# Side-chain changes in a minibinder against a Cytophagales carboxypeptidase family protein

The target is a carboxypeptidase family protein from Cytophagales.

Target sequence: MSKRNTHNALAFLLSFVLGTFIACKPSQGQKQPQGICGTVIFKSGNHMPGPGRPQPKGQPVAREVLIYELTQIGQTQTTDDGFYSKVNTRLIKKVQSDQDGQFCVDLAPGTYSVFVQEEKGLYANLFDSQNHIFPVTVEKNRQSTITFEITYQAVY

Starting binder sequence: DDTVEVEVEDADGRTHRVRAPADGLAQMHRTPDGGVLIPFFRPTDDDDPRRAYVYFKDRPDMRTFIAAFLAAAERRRR

Predicted starting complex, target first:
């Protein structure tokens, strides 16, 4: 809701524009989106830093993104660094990133673990001090924005 | 600054002073020699890639070591 949408004369003008609102974007003060949006980036090639060496950016990729309840490493079976053959917490949602690597998913407030599906299994390579796998916090009426990097083919 | 200095105890009981990411999140990369490299997650300009990283050689249980490392960094920020 815009700050003055419910105020007198401005609300009347927005009521007239409401005839066109069906064709317009949501106004200010509306319920905010709530969940996770992000970009999935695949990195390969030489990423070792050095003087005068530009860093490769990686490429956005279409991948299946899986949102689990918050997961610690001990709640999984691992097969290789960053790959998981079993995740013992609940799967909450699956979404697909698009050709620009972008995805959004609506979620209740809470903290989640994010994985992507790769050929060798589920993948995630981001950890906190409590061994939570790719933890993302969703707050009421807010979007959390992430960059998900897939780095197992990058050389360091 | 995106880093803090912390003390980390390894499996042999030796203490190391290292710089840790201040945000409490880390990636781990296995290097060809079997070590682990942890880049800081703060982005650098593509034209001026001033990356920072911490390198640990010959640490077979890198996830436990990194978790202790990041826990120490979080405690110092509080």
């Amino acid at each position: 809701m815009s700050k003055r949408n419910t105020h007198n004369a401005l609300a009347f003008l927005l009521s007239f524009v409401l005839g066109t609102f069906i064709a317009c974007k949501p106004s200010q003060g509306q319920k905010q989106p709530q969940g996770i949006c992000g970009t999935v980036i695949f990195k390969s090639g030489n990423h070792m830093p050095g003087p005068g060496r530009p860093q490769p950016k990686g490429q956005p990729v279409a991948r299946e993104v899986l949102i689990y309840e918050l997961t610690q490493i001990g709640q999984t079976q691992t097969t290789d660094d960053g790959f998981y053959s079993k995740v013992n917490t609940r799967l909450i949602k699956k979404v697909q990133s698009d050709q620009d690597g972008q995805f959004c998913v609506d979620l209740a407030p809470g903290t989640y673990s994010v994985f992507v599906q790769e050929e060798k299994g589920l993948y995630a390579n981001l950890f906190d001090s409590q061994n939570h796998i790719f933890p993302v916090t969703v707050e009421k009426n807010r979007q959390s924005t992430i960059t998900f990097e897939i780095t197992y083919q990058a050389v360091y | 600054d995106d880093t803090v200095e912390v003390e980390v105890e390894d499996a042999d009981g030796r203490t190391h002073r290292v710089r840790a990411p201040a945000d409490g999140l880390a990636q781990m990369h296995r290097t060809p020699d079997g070590g682990v490299l942890i880049p800081f997650f703060r982005p650098t300009d593509d034209d001026d890639p001033r990356r920072a990283y911490v390198y640990f050689k010959d640490r077979p249980d890198m996830r436990t070591f990194i978790a202790a490392f990041l826990a120490a960094a979080e405690r110092r920020r509080r």

All structures and outcomes here are computed predictions, not measurements, and real binding may differ.

## 1. T31I+A67T

T31I+A67T is predicted to impair binding relative to the starting design, which remains the parent. Binder Thr31 only grazes target Tyr156, and binder Ala67 lies at the fringe of target Ser129 and Asn131. Both changes add bulk, but the mutant cannot be placed reliably, so crowding is only a possibility.

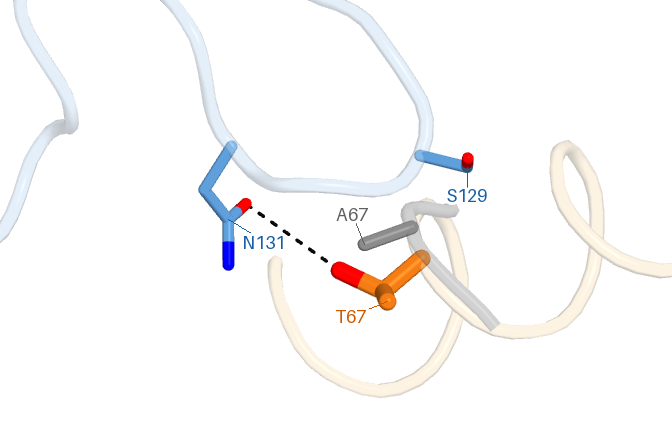
A67T beside target Ser129 and Asn131, with the old side chain in gray, the new one in orange and target residues in blue. The close-ups each come from a single predicted structure, whose polar contacts are dashed; the text goes by what most predictions agree on, which may be fewer bonds.

## 2. Q27Y+E74N

Q27Y+E74N is a predicted loss, and its position on the target is uncertain. In the parent, Gln27 rests on target Asn125 and hydrogen-bonds to Glu149, while binder Glu74 bonds to target Ser129. A rigid ring and a shorter amide may lack the geometry these bonds require.

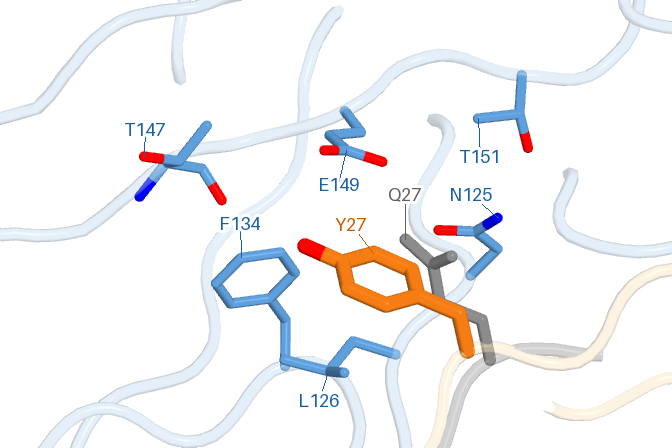
Q27Y among target residues including Asn125, Leu126 and Glu149.

## 3. R63G+E74K

The mutant R63G+E74K is less likely to bind, by the model. Glycine removes the binder side chain that lies against target Ile73 and tends to loosen helices. Lysine replaces a hydrogen-bond acceptor facing target Ser129 with a donor. No dependable complex emerges to show which matters.

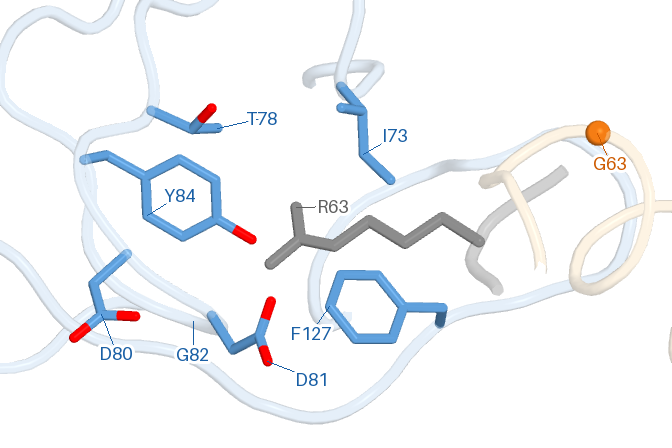
R63G overlaid on the parent's pose, near target Ile73, Asp81 and Tyr84.

## 4. L25P+R63E

L25P+R63E is predicted to be damaging. Binder Leu25 nestles against target Leu126, Asp128 and Pro135, and binder Arg63 meets target Ile73; the mutant's contacts are unresolved. Proline has less reach than leucine and no backbone NH, so it may disturb the contacting strand, though its effect is not isolated.

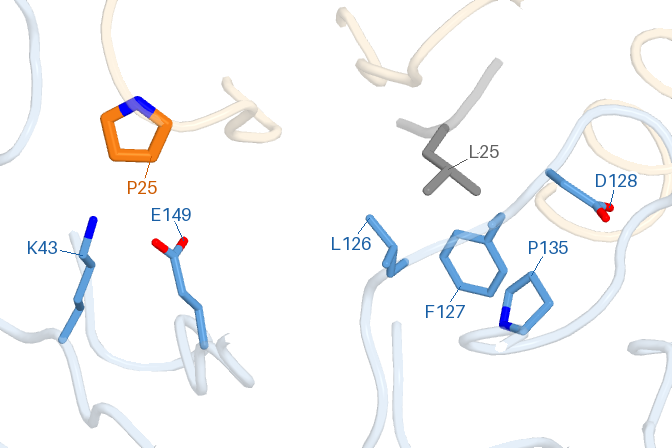
L25P overlaid on the parent's pose, near target Leu126, Asp128 and Pro135.

## 5. M28Q+L70Y

M28Q+L70Y gives a large predicted loss, with no trustworthy placement. The parent's Met28 lies on target Phe127, and its Leu70 on target Asp128 and Ser129. Glutamine may cover an aromatic ring less well than methionine, but the tyrosine could also contribute.

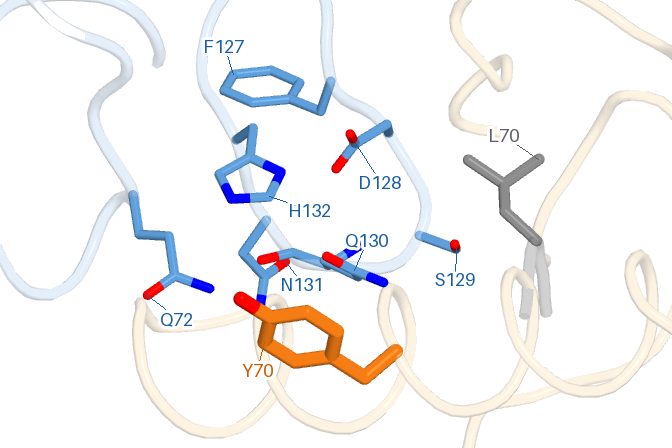
L70Y overlaid on the parent's pose, near target Asp128, Ser129 and Asn131.

## 6. H29L+T31I

Binding is predicted to be impaired by H29L+T31I. Binder His29 sits against target Thr151 and Tyr156, and leucine gives up its flat, polar ring. The mutant's arrangement is uncertain, and because T31I also appears in the first mutant, the loss cannot be assigned to histidine alone.

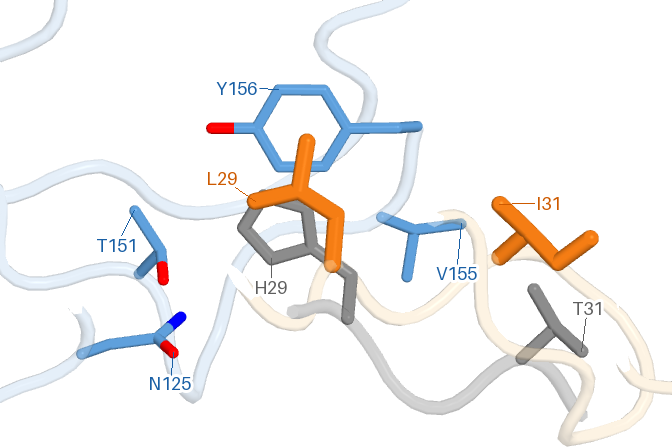
H29L+T31I with target Asn125, Thr151, Val155 and Tyr156.

## 7. L37F+A67E

By the model, L37F+A67E is less likely to bind. Binder Leu37 touches target Tyr156, and phenylalanine could in principle pair with that ring, while glutamate brings a charge near target Ser129 and Asn131. The mutant settles into no reliable position, leaving the cause open.

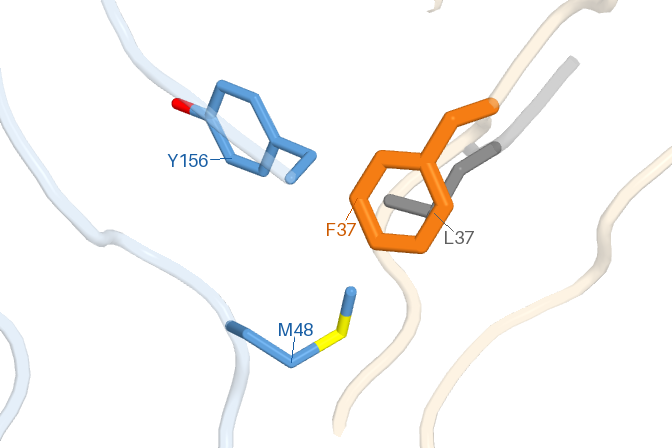
L37F with target Met48 and Tyr156.

## 8. T15V+I66A+L70R

T15V+I66A+L70R is predicted to be severely damaging. Binder Thr15 and Ile66 have no consistent target contact, whereas binder Leu70 leans on target Asp128 and Ser129. The changes make the helix less hydrophobic, but without a credible complex the contacts cannot explain the loss.

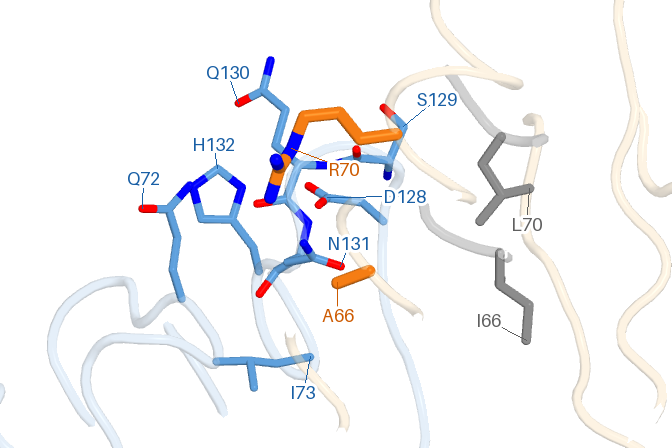
I66A+L70R overlaid on the parent's pose, near target Ile73, Asp128, Ser129 and Asn131.

## 9. M28R+R63D

M28R+R63D is predicted to be tolerated, faring about as well as the parent, which is retained. Binder Arg28 keeps the backbone hydrogen bond to target Asn125 and the contact with Phe127, and adds a bond to Asn131. Its long aliphatic stem probably stands in for methionine.

Binder Asp63 no longer reaches target Ile73. Either that contact matters little or the new hydrogen bond offsets its loss.

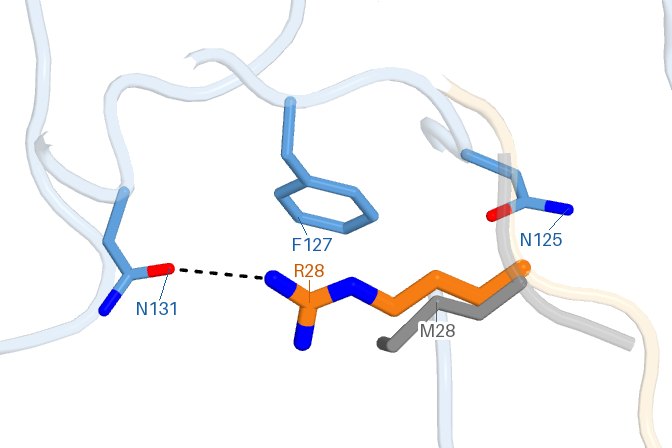
M28R with target Asn125, Phe127 and Asn131.

## 10. R19E+I66A+L70R

R19E+I66A+L70R is predicted to improve binding greatly and becomes the parent. The binder shifts on the target. Its Ala66 now rests on target Phe127, and its Arg70 lies along target Asn131, whereas leucine met Asp128 and Ser129. Elsewhere, binder Ala22 gains a backbone hydrogen bond to target Ser129, and binder Ala26 and Gln27 close against target Phe127 and Leu126, respectively. Binder Arg51 and Tyr53 let go of target Gln55 and Pro49.

A small residue at 66 plausibly lets the helix approach the aromatic ring, while arginine suits the polar loop beside it. Yet mutant 8 carries the same two changes with the opposite result. The two differ only at binder positions 15 and 19, which show no steady target contact, so the contacts do not explain the reversal and the gain belongs to the combination.

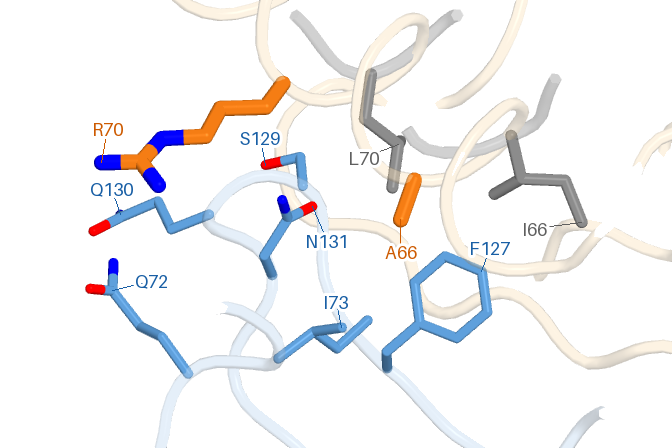
I66A+L70R near target Phe127, Ser129 and Asn131, with the old binder overlaid on the new pose.

## 11. P60L+A67R

P60L+A67R is a predicted gain, and both changes are carried forward. Binder Leu60 loses proline's faint contact with target Asp81, and binder Arg67, like alanine, only brushes target Asn131. Binder His29 gains a hydrogen bond to target Thr151, while the backbones of binder Met28 and Arg30 each lose one, to target Asn125 and Tyr156. The benefit may be indirect, perhaps through the seating of the loop and helix.

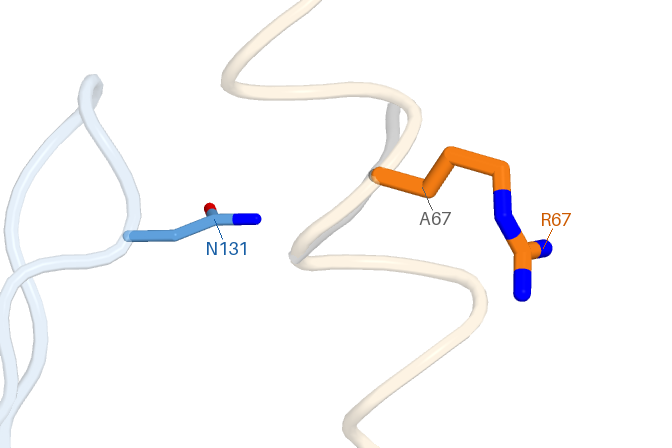
A67R beside target Asn131.

## 12. G24L+R50Q+R70G

G24L+R50Q+R70G is far less likely to bind, by the model, and has no well-defined placement. Glycine at binder position 70 removes the side chain lying along target Gln130 and Asn131. Leucine at 24 adds bulk where the binder loop skims target Phe127, Asp128 and Ser129. Either could be costly, while binder Arg50 has no lasting contact to lose.

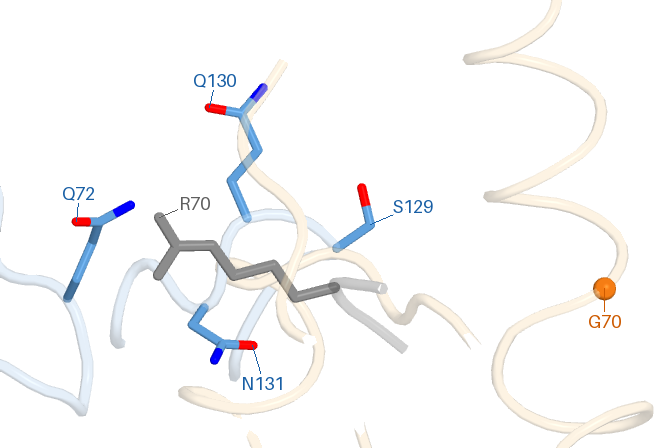
R70G overlaid on the parent's pose, near target Gln130 and Asn131.

## 13. R50V+A66D+R70D

A large predicted loss follows from R50V+A66D+R70D. In the parent, Ala66 meets target Phe127 and Arg70 reaches target Gln130 and Asn131. The mutant's contacts are undetermined, but a carboxylate against a phenyl ring would probably shed water without finding a partner, and aspartate at 70 lacks arginine's reach.

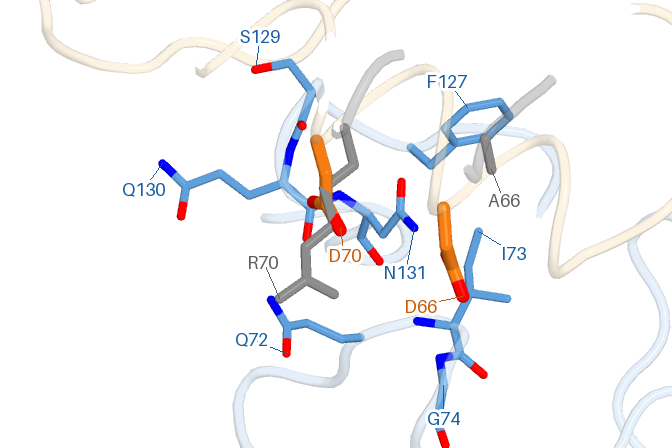
A66D+R70D overlaid on the parent's pose, near target Phe127, Gln130 and Asn131.

## 14. M28S+R30P+R67E

M28S+R30P+R67E is predicted to impair binding sharply. Binder Ser28 hydrogen-bonds to target Asp81 but gives up methionine's contact with Phe127 and its backbone pairing with Asn125. Binder Pro30 makes a backbone bond with target Tyr156, but arginine's salt bridge to Asp81 is gone. Binder Glu67 stays at the margin of target Asn131.

Binder Arg63 also gains bonds to the backbone of target Ile73 and Thr76. The new hydrogen bonds apparently cannot make up for the lost packing and ion pair.

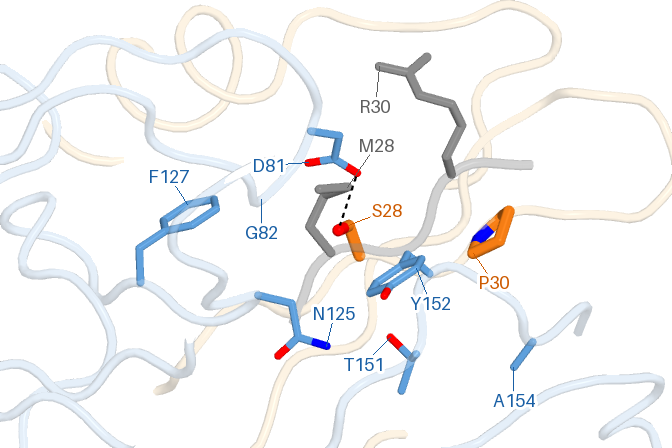
M28S+R30P among target residues including Asp81, Asn125 and Phe127.

## 15. A26F+M62G

A26F+M62G is predicted to be highly damaging. The parent's Met62 fits among target Ile73, Asp81, Tyr84 and Phe127, with a backbone hydrogen bond to Asp81; glycine keeps none of this. Binder Phe26 preserves the backbone pairing and contact with target Phe127 and also reaches Asp128.

However, binder Ala66 and Phe69 come away from target Phe127, and binder Ala22 loses its bond to target Ser129, although binder Met28 regains one to target Asn125. The gap at 62, the larger ring at 26, or both may unseat the helix.

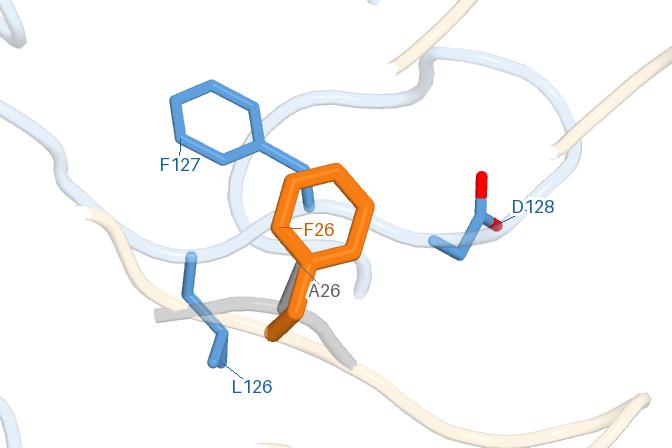
A26F with target Leu126, Phe127 and Asp128.

## 16. A26F+M62D

By the model, A26F+M62D is much less likely to bind, and no reliable complex results. Aspartate would put a short, charged binder side chain into methionine's largely hydrophobic site, beside the like charge of target Asp81. That looks unfavorable, but both mutants at 62 include A26F, so the effects remain entangled.

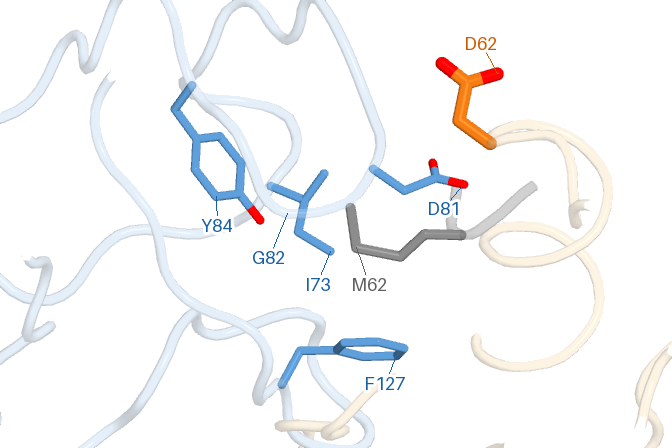
M62D overlaid on the parent's pose, near target Ile73, Asp81, Tyr84 and Phe127.

## 17. M28N+R50N

M28N+R50N brings a steep predicted loss. Binder Asn28 has a backbone hydrogen bond to target Asn125 but no longer covers Asp81 or Phe127. Binder His29 loses its bond to target Thr151, and binder Asp61 comes close to the similarly charged target Asp81. New bonds from binder Gln27 and Arg30 to the target backbone do not appear to compensate.

Binder position 50 has no steady contact before or after, making M28N the likelier cause. Among the replacements at 28, only the long arginine is seen to keep contact with target Phe127.

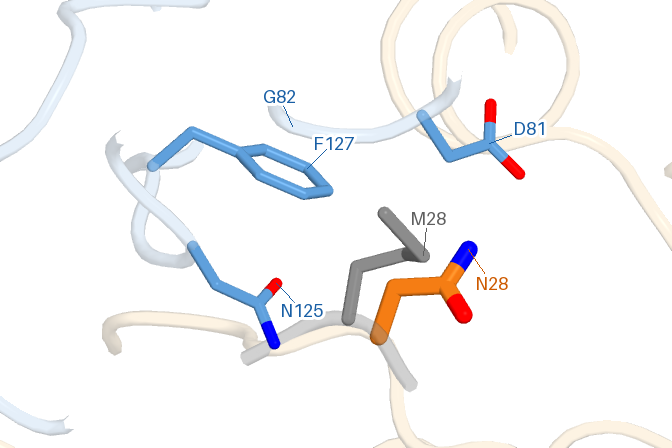
M28N with target Asp81, Gly82, Asn125 and Phe127.

## 18. G24E+Q27L

G24E+Q27L is predicted to impair binding severely, leaving the binder's position in doubt. The parent's Gln27 lies against target Asn125 and Leu126 and hydrogen-bonds to Glu149, which a leucine side chain cannot do. Binder Glu24 would also add bulk and negative charge near target Asp128. Both positions figure in earlier losses, though neither is changed alone.

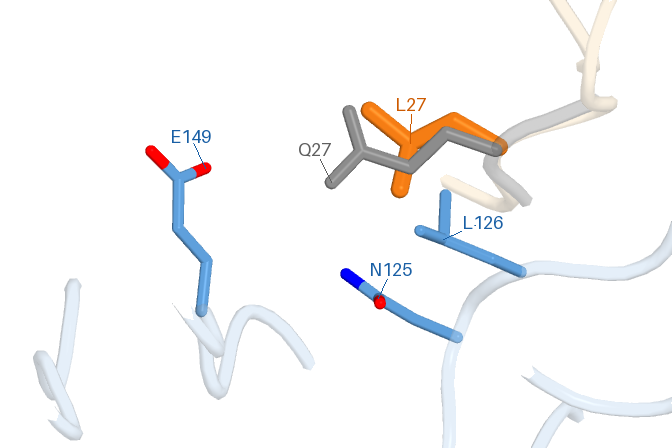
Q27L with target Asn125, Leu126 and Glu149.

## 19. T15V+R50L

T15V+R50L is predicted to be advantageous and is kept. Neither binder position touches the target consistently, before or after. Binder Met28 regains a backbone hydrogen bond to target Asn125, while binder His29 loses its bond to target Thr151 and binder Phe69 leaves target Phe127.

These contacts do not explain the gain; an effect on the binder's own fold is possible, since valine suits a strand. T15V also occurs in mutant 8, so the same change can accompany either a loss or a gain.

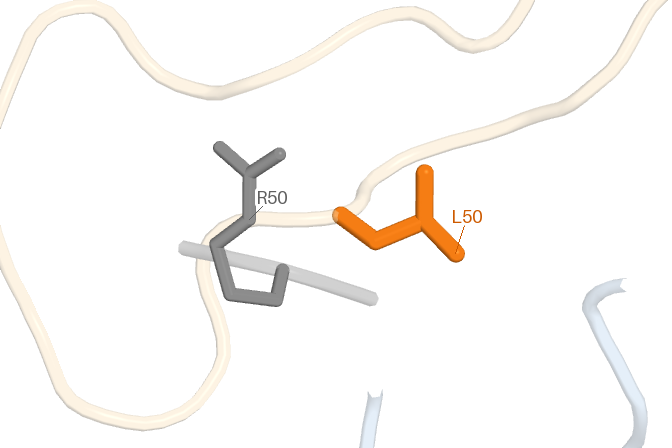
R50L with the old binder overlaid on the new pose and no target residue near enough to draw.

## What the predictions favor

The best design is mutant 19, which carries T15V+R19E+R50L+P60L+I66A+A67R+L70R. By the model, it is far more likely to bind than the starting design, and its interface is predicted with confidence.

Final binder sequence: DDTVEVEVEDADGRVHRVEAPADGLAQMHRTPDGGVLIPFFRPTDDDDPLRAYVYFKDRLDMRTFARAFRAAAERRRR

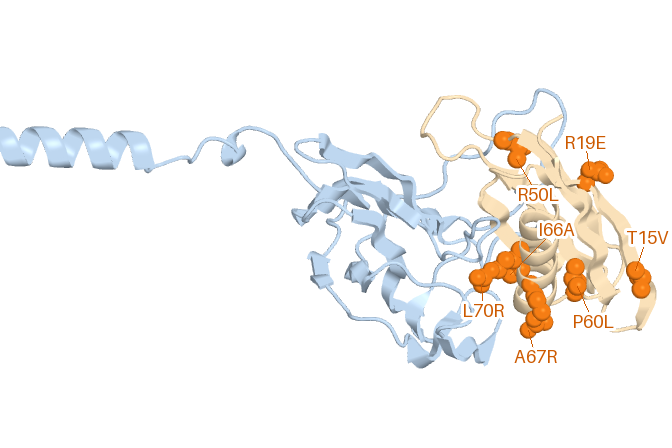
The final complex, with the target in pale blue, the binder in pale orange and side chains that differ from the start as orange spheres.

The predictions favor a binder that surrounds target Phe127 with a strand and a helix. On the strand, binder Ala26 pairs with that residue's backbone, and a long side chain at 28 covers its ring: methionine, or arginine in one tolerated mutant. On the helix, binder Met62, Phe65 and a small Ala66 complete the enclosure, with Met62 also reaching target Asp81, Gly82 and Tyr84.

Around this center, the favored design keeps a hydrophobic Leu25 against target Leu126 and Pro135, a hydrogen-bonding Gln27 for target Glu149, and a His29 ring against target Thr151 and Tyr156. Its positive Arg30 pairs with a target aspartate, Asp80 in the final complex, and its long, polar Arg70 follows target Gln130 and Asn131.

The predictions disfavor mutants that shorten binder residue 28 or 62, put aspartate at 62, 66 or 70, introduce proline into the contacting strand, enlarge Gly24 or Ala26, or replace Gln27. Each of these lessons is inferred from combined changes, and positions away from the interface can decide how a combination fares.